The binder covered a long, mostly helical stretch of its target, a type II toxin-antitoxin system ParD family antitoxin from Cyanobacteriota. That surface ran from a basic and aromatic patch, along a helix and through a short loop, to a largely hydrophobic C-terminal segment.

Target: MSIILTPEQEQLIQAQLASGGYTNISEVITDALRLLEKRNQYNLWVEEVRAKIDIAAAQLDRGEGVDGETAIAQIGAKFP

Starting binder, 91 residues: MLKENLKELAELLDPRFPRALRKLLRKARKVVKDKKLSKKDAKREIIALIEEFLQEFREIAADEPEEEAEEEIELTEEIVLILVKVIPKSA

Binder helices 2 and 3 flanked target Y42 and W45, while helix 1 lay against target I72, I75 and F79. All structures were modelled, and every binding outcome is a prediction, not a measurement. Each round made several replacements in the working design, the best binder so far, so their individual effects could not be separated.

In round 1, the predicted effect of L21->Q, L83->F and K89->R was much weaker binding. No reliable complex emerged. Binder L21 and L83 had rested on target F79 and I72, and K89 had paired with target E69. Arginine kept the charge, so a polar glutamine or bulky ring on the hydrophobic face seemed the likelier problem.

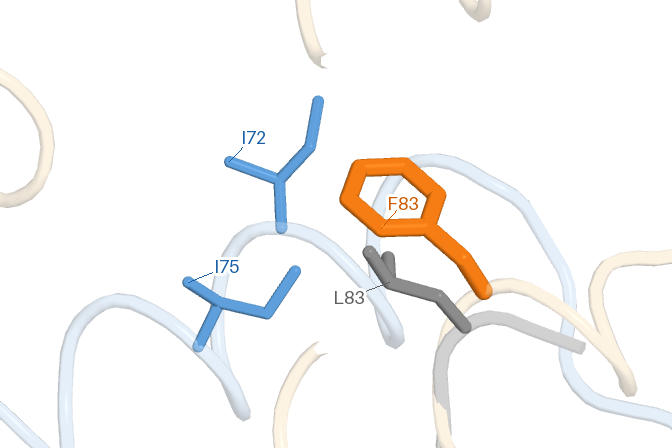
L83->F near target I72 and I75, with the old side chain gray, the new one orange and target residues blue. Throughout, dashed lines are the polar contacts of just the one model drawn; only those that persist from model to model count as bonds in the text.

Round 2 tried E51->I, L54->I and E64->D, and predicted binding was severely impaired. The model could not place this binder with confidence. Isoleucine could not reproduce the salt bridge from binder E51 to target R50, and its branching may have fitted poorly where L54 had met target W45. Binder E64 had bonded to target K38 through the backbone.

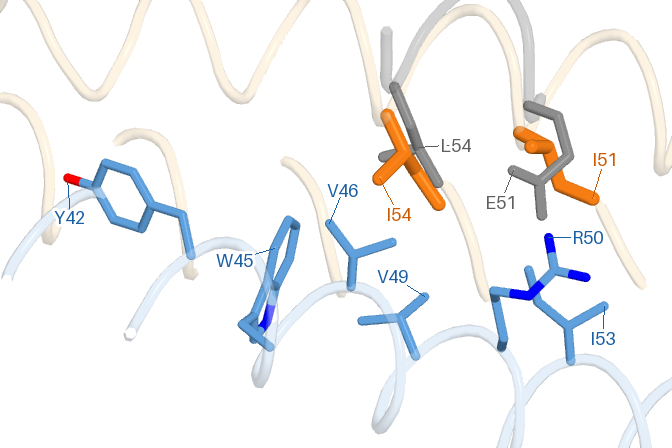
L54->I and E51->I near target Y42, W45 and R50.

For E8->P, F57->L and A62->L in round 3, the computed outcome against the working design was a gain. At the end of helix 2, L62 kept a backbone hydrogen bond to target K38 and added packing against K38 and R39, whose long aliphatic stems can suit a leucine. That may have helped. Binder L57 still met target Y42 and W45, while P8 only grazed target P80. All three replacements were carried forward.

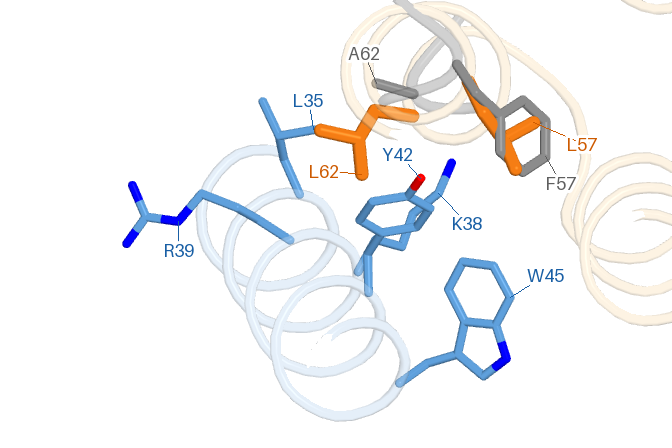
F57->L and A62->L near target K38, R39, Y42 and W45.

Round 4 brought R58->G, A61->V and I87->K, with binding expected to be neither stronger nor weaker. Glycine removed a positive charge beside target R39, but also the arginine's packing. Binder V61 added a backbone bond to target K38, while K87 lost one to target G68. These effects may have cancelled, and the working design stayed.

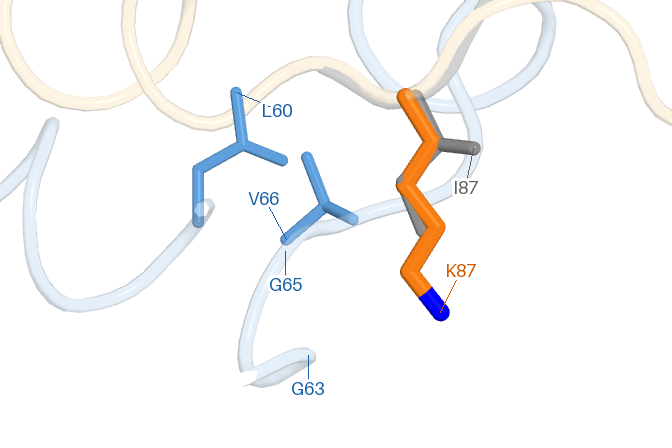
I87->K near target L60, G65 and V66.

The round 5 variant, A10->P, I73->K and K85->L, had impaired binding in the model. In helix 3, L85 packed against target A56, Q59 and V66 but could not make the lysine's hydrogen bond to Q59, a possible cost. Binder K73 still touched target Y42 and W45, and position 10 remained without a steady contact.

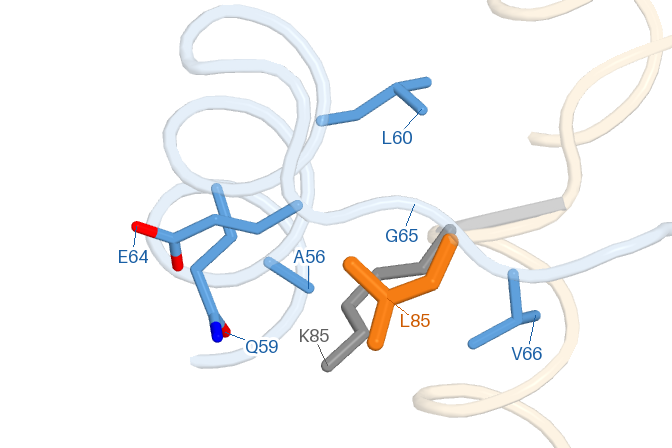
K85->L near target A56, Q59 and V66.

Round 6 combined L62->F, L83->W and K85->T for a large predicted loss. There was no dependable pose to inspect. Tryptophan may have been too big where binder L83 had met target I75, and threonine was probably too short to reach target Q59. The leucine against target K38 and R39 had also become a ring.

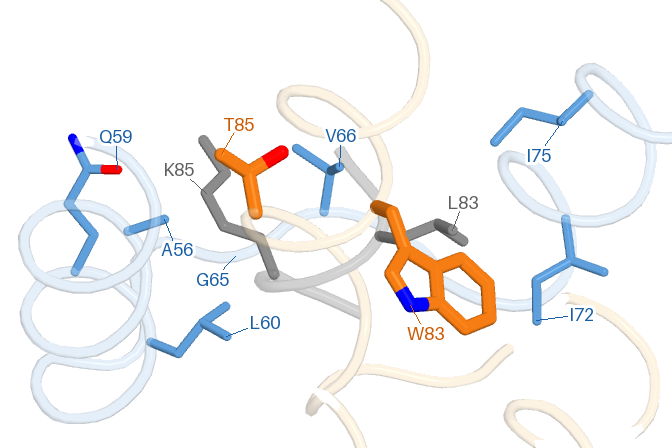
K85->T and L83->W near target Q59, I72 and I75.

With L21->I, L62->I and I73->E in round 7, binding was predicted to stay about the same. Binder I21 still met target F79, and I62 kept target R39 while giving up packing on K38. Binder E73 held target W45 but not Y42. The two isoleucines preserved hydrophobic character, which perhaps explained the tolerance. None was kept.

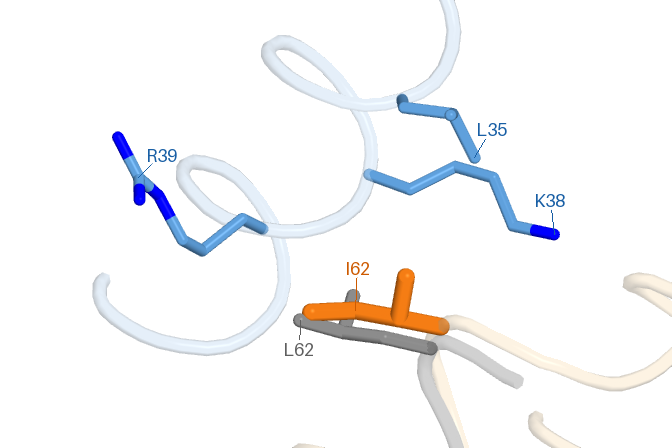
L62->I near target L35, K38 and R39.

Round 8 made A10->L, E78->Q and L81->N, leaving modelled binding badly impaired. Binder L81 had sat against target K52 and I53, whereas the shorter, polar asparagine only brushed K52. Binder Q78 lost the glutamate's salt bridge to target K78. New contacts, including binder L10 on target F79, apparently did not compensate.

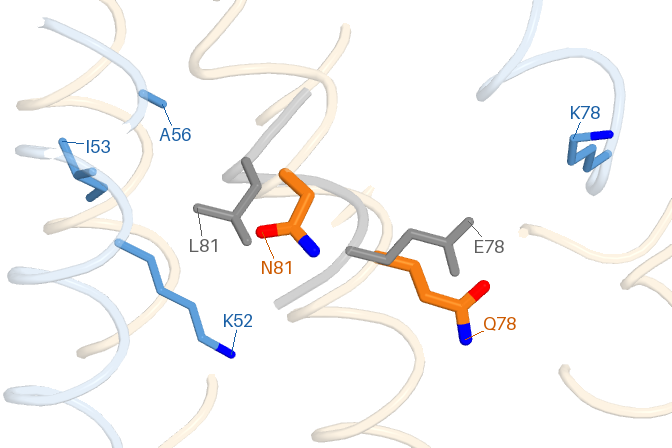
L81->N and E78->Q near target K52, I53 and K78.

In round 9, R58->H, L81->F and I82->Y came out as a heavy computed loss. Binder Y82 reached target V66, A71 and I75 and hydrogen-bonded to Q74, but F81 traded target I53 for I55 and A56. Binder H58 lost the backbone bond to target Y42, and L57 and A61 left that ring too. The larger side chains on helix 3 may have disturbed the fit of helix 2.

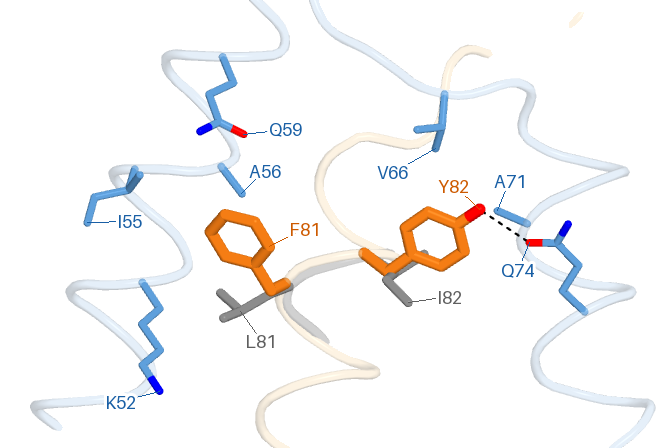
L81->F and I82->Y near target K52, I55, V66 and Q74.

The predicted effect of L25->K, R29->S and L83->M in round 10 was far weaker binding. On helix 1, L25 had covered target I72 and I75, but lysine met only G76. Binder S29 scarcely reached target I72, where arginine had packed. Since M83 still met target I75, poorer coverage by helix 1 was a plausible cause.

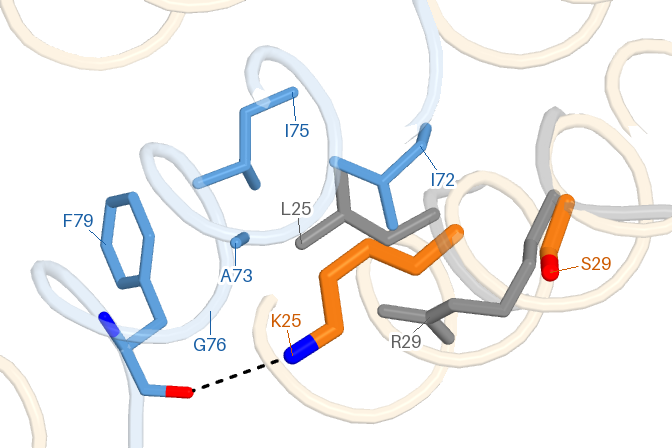
L25->K and R29->S near target I72, I75 and G76.

Round 11, with R22->L, R29->E and E77->Y, gave a variant predicted to be strongly impaired. Its placement was too uncertain to read. Binder E77 had hydrogen-bonded to target W45, packed on V49 and formed a salt bridge with K52, which tyrosine could not form. Binder R29 had leaned on target I72, while R22 had hardly touched the target.

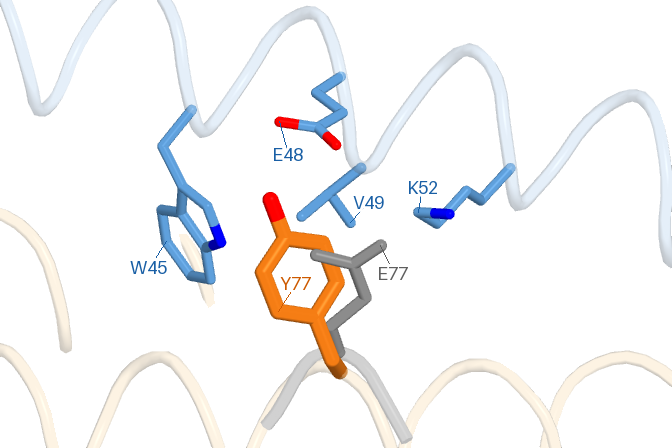
E77->Y near target W45, V49 and K52.

For I47->L, I50->W and R58->E in round 12, the modelled result was a large loss. Binder L47 only skimmed target I53, W50 made no steady contact, and L81 also came off I53, so uncovering that residue may have been costly. Glutamate at binder position 58 removed the like-charge pairing with target R39 but formed no salt bridge to it.

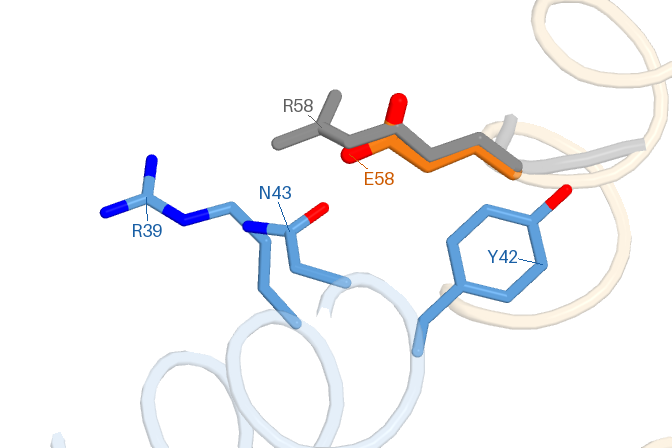
R58->E near target R39, Y42 and N43.

Round 13 introduced P8->T, A28->G and L81->N, and binding was predicted to get much weaker. No trustworthy pose was found. Binder P8 and A28 had made only glancing contacts, though glycine can destabilize a helix. Asparagine at 81 had also featured in round 8, which cast suspicion on a polar residue facing target I53.

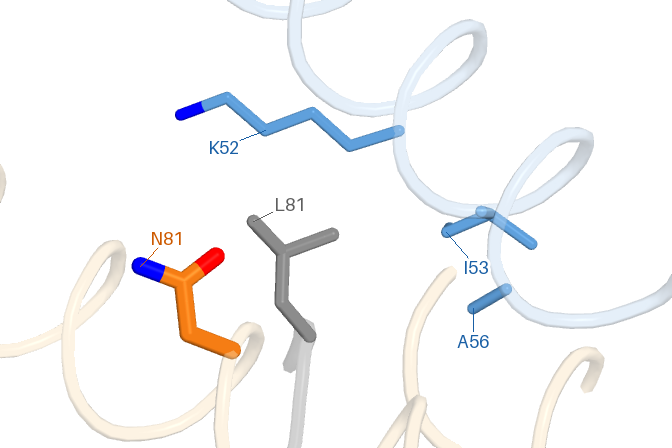
L81->N near target K52, I53 and A56.

The round 14 variant, L9->A, R58->G and I73->Q, had improved predicted binding. Binder A9 settled against target F79, which the leucine had only grazed, and L2 gained target I75. Binder G58 kept the backbone bond to target Y42 without a positive charge beside R39, and Q73 retained Y42 and W45. R58->G had also been in the neutral round 4, so it could not take sole credit. This became the working design, although binder E77 lost its contacts with target W45 and V49.

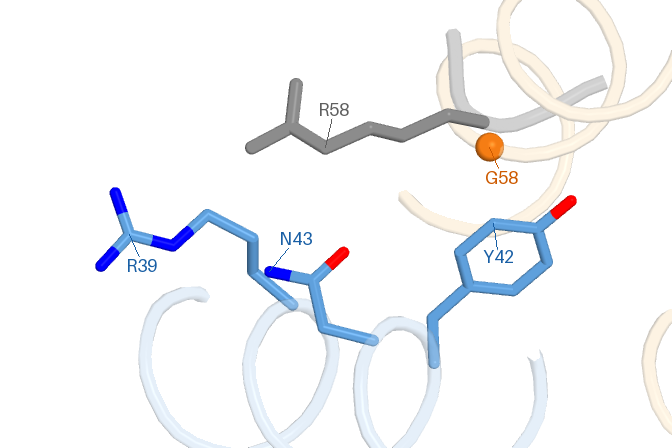
R58->G near target R39, Y42 and N43.

Round 15 tested L57->K, G58->A and L83->M, a predicted loss against the new working design. Binder K57 left target W45, A58 exchanged the backbone bond to target Y42 for packing, and M83 hardly reached target I75. Binder L2 and L25 also lost target I75 and I72, respectively. Lost contacts at both ends of the site may have added up.

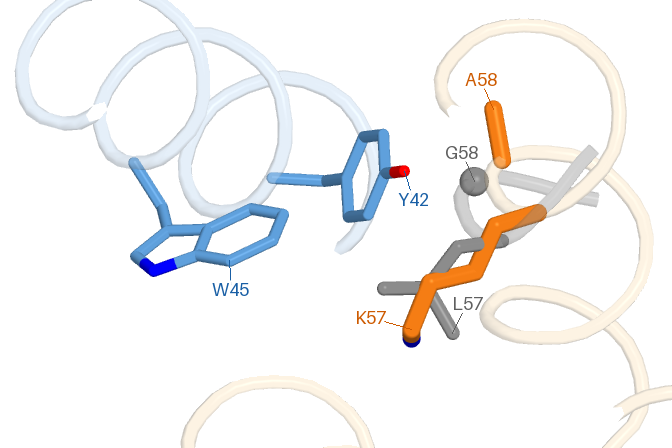
L57->K and G58->A near target Y42 and W45.

In round 16, L2->A, A28->P and I50->L were expected to weaken binding greatly. Alanine lost the contacts binder L2 had made with target I75 and K78. Binder P28 still grazed target I72, but proline may have distorted helix 1. Binder L50 and L81 both lost touch with target I53.

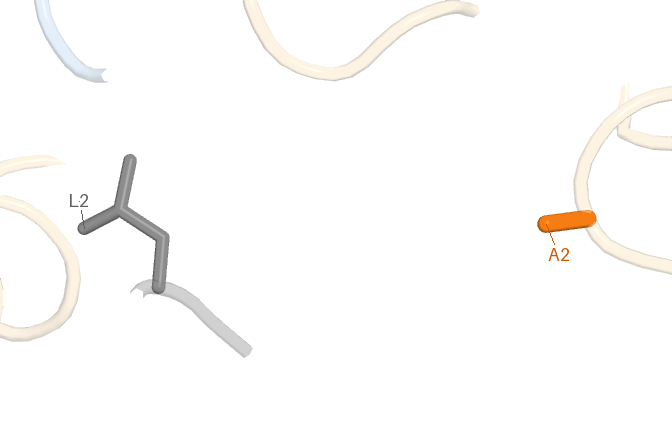
L2->A, with the old binder laid onto the new pose and no target residue close enough to draw.

The best design overall came from round 14 and carried E8->P, L9->A, F57->L, R58->G, A62->L and I73->Q. It had a confidently modelled interface and was predicted to bind better than the start.

Its sequence: MLKENLKPAAELLDPRFPRALRKLLRKARKVVKDKKLSKKDAKREIIALIEEFLQELGEIALDEPEEEAEEEQELTEEIVLILVKVIPKSA

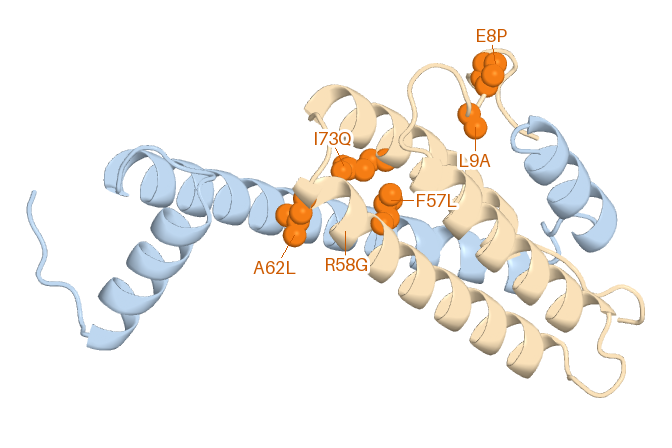
The whole final complex, with the target pale blue, the binder pale orange and side chains that differ from the start as orange spheres.

The predictions favored medium-sized hydrophobic side chains along this target: binder L21 and L25 over target F79, I72 and I75, L83 on I75, I47 and L81 on I53, and L54 and L57 against W45. At the basic end, the best design placed L62 on the stems of target K38 and R39 and glycine at 58 beside Y42, with glutamine accommodated at 73.

Among polar contacts, the favored designs kept binder E51 with target R50, E77 with K52, K43 with D61 and K85 with Q59, along with backbone bonds from binder K85 and I87 to the target's V66 loop. With the caveat that no replacement was tested alone, the predictions argued against aromatic rings at binder positions 81 and 83, polar residues at 21, 25 and 81, and glycine or proline at 28 in helix 1.